# Reading an antibody interface on a CENP-V/GFA domain protein

The antibody Fv described here covered a mixed surface on a CENP-V/GFA domain-containing protein from Rhodobacterales. Strands supplied hydrophobic side chains, loops presented acidic residues and histidines, and a short helix near the C-terminus added further negative charge.

Target sequence: MSVARGHCLCGAVTVQVTDLPDELSACHCALCTRWGGGVQMGIEVPLSALTVAGPVKRHRSSELADRAWCDTCGSSLFLAGHGEDVVWLSPGLFENAGGAELVSVVYADRHPDGFWLEGARVERVSQQDYEADNPHLNEEC

Starting Fv: VH: QVQLVQSGAEVKKPGASVKVSCKAFGYTYRNYYIHWVRQAPGQGLEWVGWIKFSNGRINYAQKFQGRVTMTRDTSISTAYMELSRLRSDDTAVYYCARSPPFGPALLIWGQGTMVTVSS VL: DIQMTQSPSSVSASVGDRVTIACRASESIDFTLNWYQQRPGKAPQLLIYAASTLLSGVPSRFSGSGSGTDFTLTINSLQPEDFATYYCQQSLGGRLTFGGGTKLEIK

Predicted starting complex, target first:
């Protein structure tokens, strides 16, 4: 068992994760693009493995999820699905993104015209394919 | 649209094990959960547990802890539920159902697999 | 685990009637509650998620309400295809519990 430690920009929020997962994902849906500044990245972490301390503020960004940030400095912390047993932590909370590899991009065809994400083994899922698998979603995520 | 197709009916004796499969057809993004839900004849729905298809993480209902094993094979888009040390009150239809990464609702259900446990 | 109590266990009604089904959680689940319809011999089908949001394609005569511990499913102007069994289900913390079901029968 190992414990990874991360923090927001100002240090007021700290996170600890037991056995931090080594994969991360990205989303270009409308909500993730607006919230994350072009993309939202996350490391999916079980709640049972996570400890968060400090001034956390949350916003219900949709019927399905909250987004959280440091109330002091505004750093993005996580995306949390309602009733879920995981959160998606911002990889930037950790040095070197916790060593995580980008393995998927959802809503991949919705990236801004001027850039896209690359990685060694990235599965790219279009809006159409993702919403066919998840018919309760729309481009807002 | 994804469809879930389950293996055929099983008849087992008490003490045996059963392994039910659930194969996804159609385009499948791997970041989803496959749940198993059973329904004894004339009874309500009972959650058995889930497996996260992308990484194999599991969560079992307390009642089945120690008797159920859930696995998956990503190469053939198939999830499995194995229930051991069967007893007559395990007789039920076993459904697989999938939920998304957000809003854990069971959107897509398999057709069900009847498992009959009798001596 | 969170207990879900559904009432009534059965109800008889006529086409055109309004029916309300109640679901109570043993502790607060906020709005993490879903409603399913199960016709005889068929798998359940999702109707409503997040307490009140209709799944695309579900008729507007179905509605859900509530938060915390007390939830209702309402069917306005029953149609012949609505005679089925209805289940509520909570999923807080990634562990699911179903209500006992409500069988809606034709009078």
């Amino acid at each position: 068992m190992s414990v990874a430690r991360g923090h927001c920009l100002c240090g007021a929020v700290t996170v600890q994760v037991t056995d931090l997962p080594d994969e991360l994902s990205a989303c270009h849906c409308a909500l993730c693009t607006r919230w994350g500044g072009g993309v939202q990245m996350g490391i999916e972490v079980p709640l049972s493995a996570l400890t968060v301390a400090g001034p956390v503020k949350r916003h219900r960004s949709s019927e399905l999820a909250d987004r959280a940030w440091c109330d002091t400095c505004g750093s993005s912390l996580f995306l949390a699905g309602h009733g879920e047993d995981v959160v998606w932590l911002s990889p930037g909370l950790f040095e070197n993104a916790g060593g995580a590899e980008l393995v998927s991009v959802v809503y991949a065809d919705r990236h801004p015209d001027g850039f896209w994400l690359e990685g060694a083994r990235v599965e790219r899922v279009s809006q159409q394919d993702y919403e066919a698998d998840n018919p309760h979603l729309n481009e807002e995520c | 649209q994804v469809q879930l197709v389950q293996s055929g009916a099983e008849v087992k004796k008490p003490g045996a094990s059963v392994k039910v499969s659930c194969k996804a057809f159609g385009y499948t993004y791997r970041n989803y959960y496959i749940h198993w839900v059973r329904q004894a004849p004339g009874q309500g729905l009972e959650w058995v547990g889930w497996i996260k298809f992308s990484n194999g993480r599991i969560n079992y209902a307390q009642k089945f802890q120690g008797r159920v094993t859930m696995t998956r094979d990503t190469s053939i888009s198939t999830a499995y539920m194995e229930l051991s040390r069967l007893r007559s009150d395990d007789t039920a239809v076993y459904y697989c159902a999938r939920s998304p990464p957000f809003g854990p609702a069971l959107l897509i259900w398999g057709q069900g697999t009847m498992v009959t446990v009798s001596s | 685990d969170i207990q879900m109590t559904q009432s009534p266990s059965s109800v008889s009604a006529s086409v055109g009637d309004r029916v309300t089904i109640a679901c109570r959680a043993s502790e607060s689940i906020d709005f993490t509650l879903n409603w399913y319809q199960q016709r005889p011999g068929k798998a359940p089908q999702l109707l409503i998620y997040a307490a009140s949001t209709l799944l695309s394609g579900v008729p507007s005569r179905f509605s859900g309400s509530g938060s915390g511990t007390d939830f209702t499913l309402t069917i306005n102007s029953l149609q012949p295809e609505d005679f089925a069994t209805y289940y509520c289900q909570q999923s807080l913390g990634g562990r699911l519990t179903f209500g006992g079901g409500t069988k809606l029968e034709i009078k």

HC and LC mark the antibody's heavy and light chains, and residues without a prefix belong to the target. Numbering runs sequentially along each chain and follows no antibody scheme. All structures and binding effects are computational predictions that experiments would have to confirm.

In the starting model, HC CDR3 lay against Trp88 and His136, HC CDR1 reached the helix around Tyr130, and HC CDR2 formed salt bridges with Glu44 and Asp85. The light chain met the loop containing His82 and Gly83. Each variant was built on, and compared with, the best design so far, called the working design.

## 1. HC Leu107Ile

Predicted binding was essentially unchanged by HC Leu107Ile. The leucine had rested against His136, and the isoleucine kept that contact while also reaching Pro135. Moving the side-chain branch brought no clear benefit, so leucine stayed.

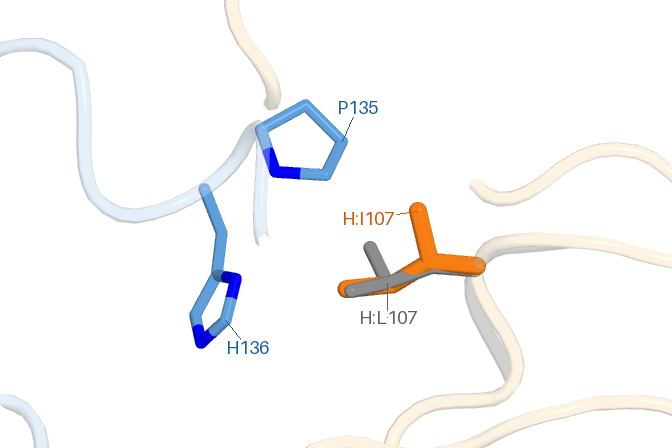
HC Leu107Ile is shown with the old side chain in gray, the new one in orange, and target residues Pro135 and His136 in blue. Here and below, any dashes link polar atoms that lie close in one sampled model; a bond that most other predictions lack is treated as absent in the text.

## 2. HC Tyr33His + HC Gly103Tyr + LC Asp30Trp

Together, HC Tyr33His + HC Gly103Tyr + LC Asp30Trp were predicted to impair binding severely. Previously, HC Tyr33 had grazed the acidic patch around Asp85, the HC Gly103 backbone had hydrogen-bonded to Glu84, and LC Asp30 had formed a salt bridge with Arg60. The variant could not be placed reliably on the target and was dropped. Crowding or the lost charge pair may have mattered, but no single mutation could be blamed.

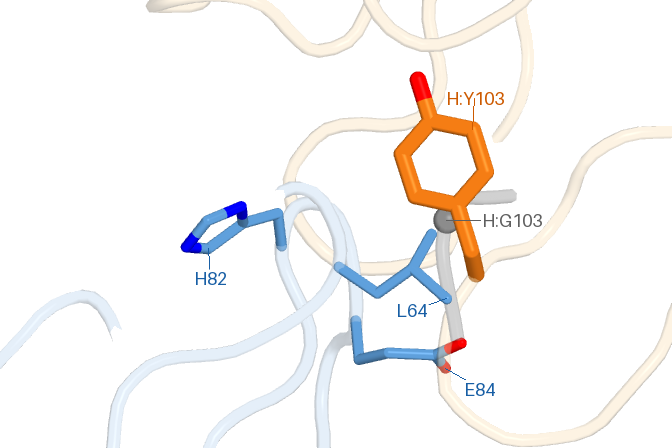
HC Gly103Tyr is shown with Leu64, His82 and Glu84.

## 3. HC Phe102Gly

HC Phe102Gly was computed to be unfavorable and was not kept. The phenylalanine ring had nestled against Leu79, Gly81 and Trp88, while its backbone hydrogen-bonded to His136. No dependable model of the new complex emerged, but glycine probably left this hydrophobic patch uncovered and made the loop more flexible.

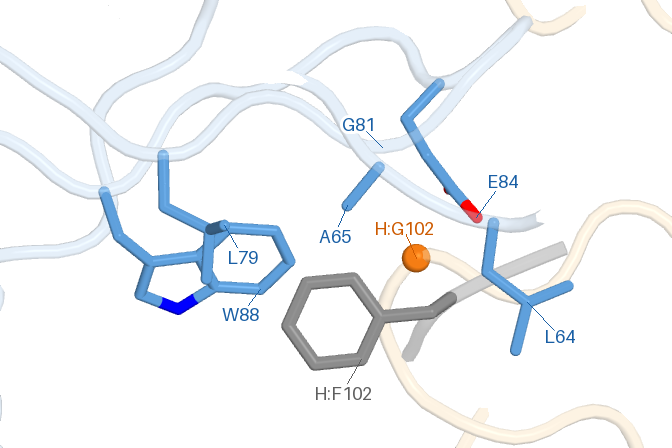
HC Phe102Gly is overlaid on the earlier pose near Leu79, Gly81 and Trp88.

## 4. HC Tyr29Lys

With HC Tyr29Lys, predicted binding was reduced. The tyrosine had hydrogen-bonded to Ser104 and, through its backbone, to Asp133, with its ring among Val106, Glu123, Val125 and Tyr130. The variant's binding geometry was uncertain, but a flexible, charged chain was probably a poor substitute for a broad ring with a polar tip. Tyrosine was retained.

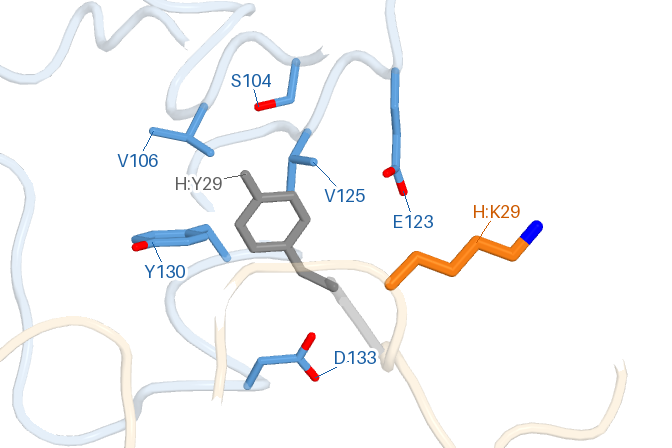
HC Tyr29Lys is overlaid on the earlier pose beside Ser104, Val106, Val125 and Tyr130.

## 5. HC Ser54His

HC Ser54His was predicted to improve binding and entered the working design. The serine had made no consistent contact, whereas histidine brushed Glu44. Elsewhere, HC Asn31 gained a hydrogen bond to Glu44 and HC Tyr33 to Asp85, while HC Tyr27 lost contact with Asp133. The benefit may have come from a better arrangement of polar groups around the acidic patch.

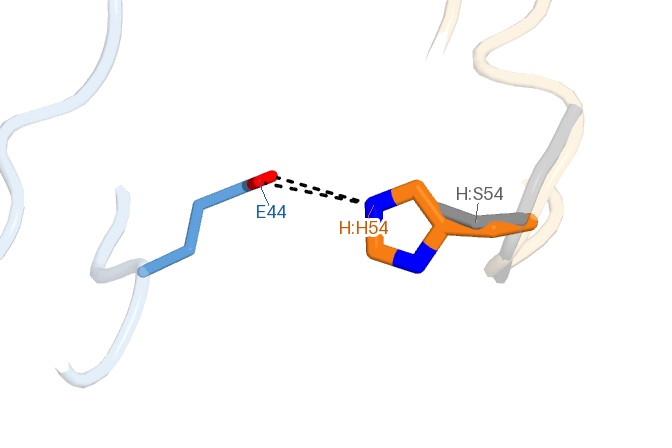
HC Ser54His is shown beside Glu44.

## 6. LC Gly94Ala

LC Gly94Ala was computed to be strongly unfavorable. The glycine had formed a main-chain hydrogen bond with the backbone of Gly83. The alanine variant gave no trustworthy pose, so the contacts could not explain why an added methyl group cost so much. Glycine stayed.

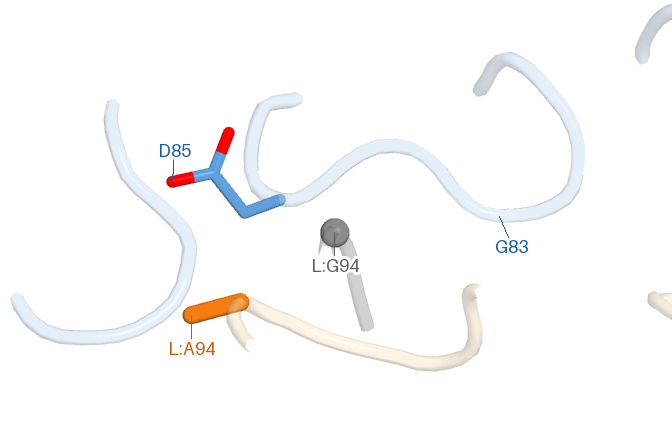
LC Gly94Ala is shown near Gly83 and Asp85.

## 7. HC Phe102Trp

After HC Phe102Trp, predicted binding was greatly reduced, and the mutation was discarded. Phenylalanine had fitted against Leu79, Gly81 and Trp88, but the tryptophan variant could not be positioned with confidence. Taken with the glycine result, this suggested a site that needed hydrophobic filling but had limited room.

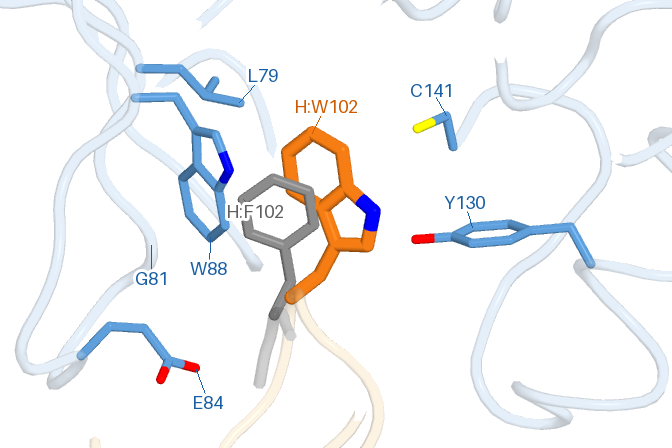
HC Phe102Trp is overlaid on the earlier pose among Leu79, Gly81, Trp88 and Tyr130.

## 8. HC Pro101Lys

HC Pro101Lys left predicted binding about the same. Lysine leaned on Trp88 as proline had, presumably through its methylene groups. HC Tyr27 regained contact with Asp133, while HC Val2 lost its packing there and HC Leu107 parted from His136. The proline ring appeared dispensable, although the working design kept it.

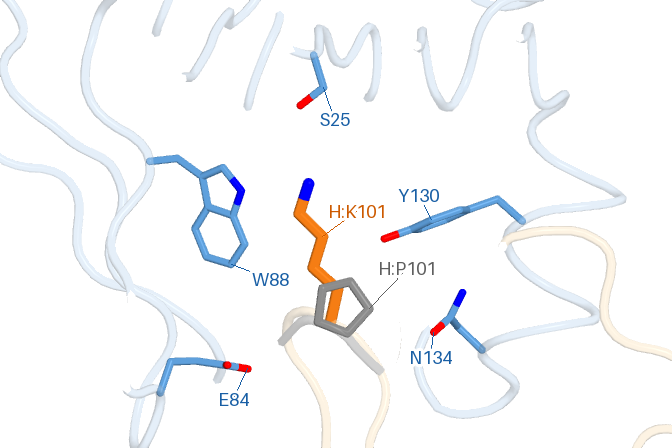
HC Pro101Lys is shown with Glu84, Trp88 and Tyr130.

## 9. HC Phe102Ile + HC Ala105Leu + LC Ser91Tyr

The combination HC Phe102Ile + HC Ala105Leu + LC Ser91Tyr was computed to be favorable, and all three mutations were carried forward. HC Ile102 still met Leu79 and Trp88 but exchanged Gly81 for Leu64 and lacked the backbone bond to His136. HC Leu105 reached Leu64 and His136, where alanine had made no lasting contact. LC Tyr91 skimmed Leu64, His82 and Gly83, whereas serine had skimmed only Gly83.

Meanwhile, HC Tyr29 lost its packing against Ser104 and its backbone bond to Asp133, and HC Tyr33 lost its bond to Asp85. Better hydrophobic coverage of Leu64 plausibly outweighed these losses, though the individual contributions could not be separated.

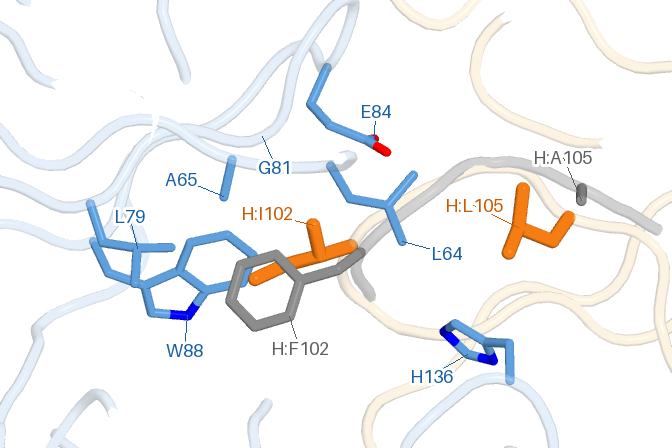
HC Phe102Ile + HC Ala105Leu are shown with Leu64, Leu79, Trp88 and His136.

## 10. LC Thr32Ser

LC Thr32Ser was computed to be roughly neutral and was not adopted. Threonine had sat against His82, while serine made only glancing contact with His82 and Gly83. The threonine methyl group apparently contributed little.

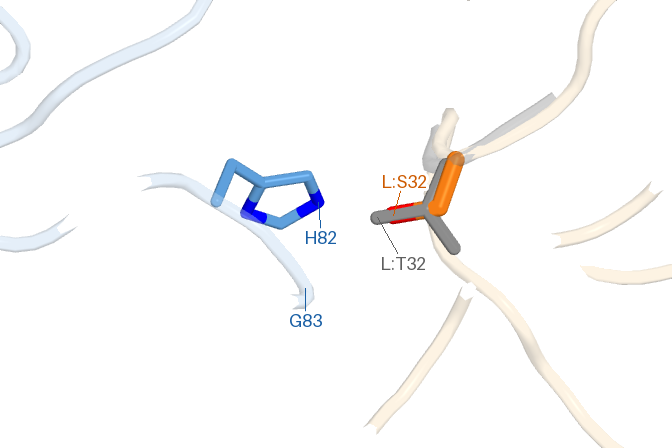
LC Thr32Ser is shown beside His82 and Gly83.

## 11. LC Thr53Tyr

With LC Thr53Tyr, predicted binding was effectively unchanged. Both side chains lay against Glu63, and LC Leu55 picked up a contact with Pro135. The position seemed to accommodate a ring without profiting from it, so threonine remained.

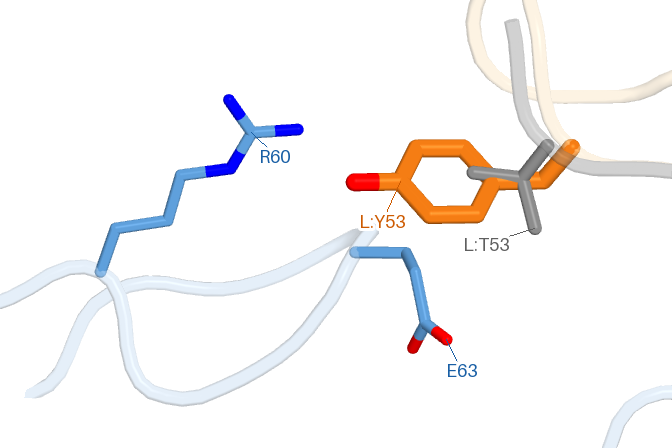
LC Thr53Tyr is shown with Arg60 and Glu63.

## 12. LC Gly94Gln

LC Gly94Gln had no clear effect on predicted binding and was not retained. Glutamine preserved the backbone bond to Gly83, hydrogen-bonded to Glu84, and lay against Glu84 and Asp85. HC Tyr29 recovered its backbone bond to Asp133, while HC Pro104 lost contact with Glu84.

This tolerance argued against a simple rule that only glycine fitted here. Alanine had been tried in an earlier working design, so the surrounding residues may have influenced the two outcomes.

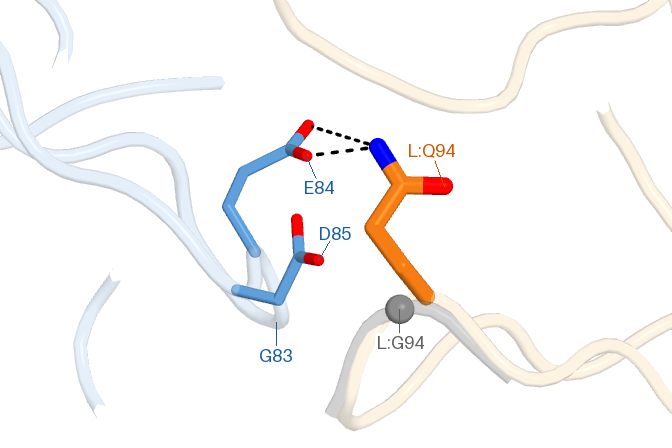
LC Gly94Gln is shown alongside Gly83, Glu84 and Asp85.

## 13. HC Pro104Met

HC Pro104Met was predicted to improve binding substantially and joined the working design. Proline had pressed against Glu84, yet methionine only grazed it, so direct contact did not explain the gain.

Nearby, HC Ile102 shifted from Leu79 to Gly81, LC Asp30 gained a hydrogen bond to His82, and LC Tyr91 settled against Glu84. The contact of HC Trp50 with Asp85 and the backbone bond from LC Gly94 to Gly83 disappeared. Because proline restricts backbone geometry, replacing it may have let the neighboring loops seat differently.

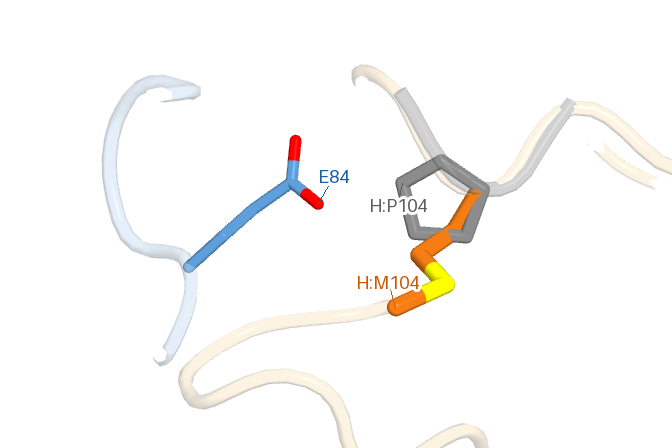
HC Pro104Met is shown next to Glu84.

## 14. HC Ile108Leu

HC Ile108Leu left predicted binding largely unchanged, and isoleucine stayed. Leucine did not maintain the isoleucine's contact with Asp133. Hydrogen bonds from HC Gln1 to Ala132 and HC Val2 to Asp133 also vanished, as did the contact of HC Tyr27 with Val125. These interactions around the helix therefore seemed to carry little weight.

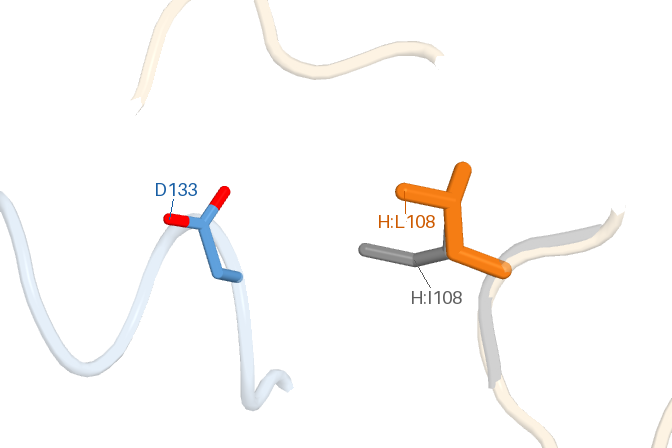
HC Ile108Leu is shown near Asp133.

## 15. HC Pro101Val + LC Phe31Ala + LC Leu92Tyr

HC Pro101Val + LC Phe31Ala + LC Leu92Tyr was predicted to impair binding and was set aside. HC Val101 kept the contact with Trp88 and LC Tyr92 that with Gly83, but LC Ala31 lost the ring's packing against Arg60 and His82. Hydrogen bonds from HC Tyr29 to Ser104 and LC Asp30 to His82 broke, HC Ile102 left Gly81, and HC Arg30 approached the similarly charged Arg121. The missing ring was a plausible cause, although it was never tested alone.

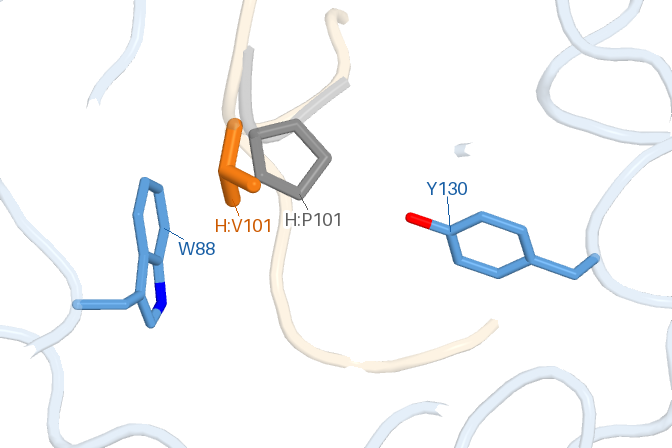
HC Pro101Val is shown with Trp88 and Tyr130.

## The resulting design and what the target favors

The best design overall carried HC Ser54His + HC Phe102Ile + HC Pro104Met + HC Ala105Leu + LC Ser91Tyr. Its interface was modelled with confidence, and its predicted binding was greatly improved over the start.

Final Fv: VH: QVQLVQSGAEVKKPGASVKVSCKAFGYTYRNYYIHWVRQAPGQGLEWVGWIKFHNGRINYAQKFQGRVTMTRDTSISTAYMELSRLRSDDTAVYYCARSPPIGMLLLIWGQGTMVTVSS VL: DIQMTQSPSSVSASVGDRVTIACRASESIDFTLNWYQQRPGKAPQLLIYAASTLLSGVPSRFSGSGSGTDFTLTINSLQPEDFATYYCQQYLGGRLTFGGGTKLEIK

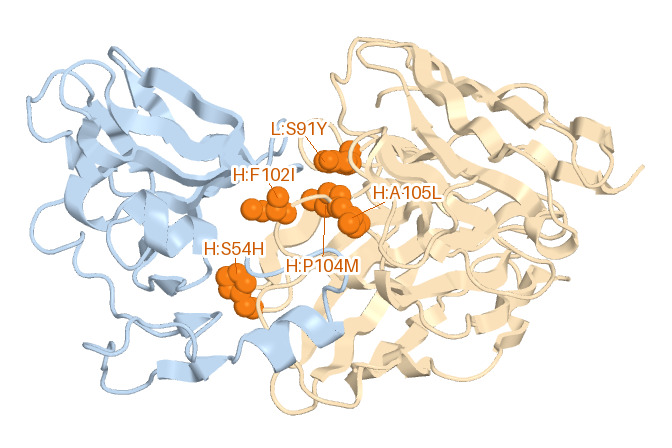
The final complex is shown with the target in pale blue, the binder in pale orange, and side chains that differ from the start as orange spheres.

The predictions favored a hydrophobic HC CDR3 over Leu64, Trp88 and His136, with isoleucine at HC 102 and leucine at HC 105, which arrived together with LC Tyr91. Methionine was preferred to proline at HC 104. The acidic patch suited hydrogen-bond donors and positive charges: in the final model, HC Asn31, HC Lys52 and HC His54 engaged Glu44, and HC Arg57 paired with Asp85. Aromatic rings appeared worth keeping at HC 29 and, less certainly, LC 31, as did the backbone contacts of HC Gly103 with Glu84 and LC Gly93 with Gly83.

The single substitutions tried at HC 101, HC 107, HC 108, LC 32 and LC 53 made little difference. The predictions disfavored glycine or tryptophan at HC 102, lysine at HC 29 and, in the background tested, alanine at LC 94.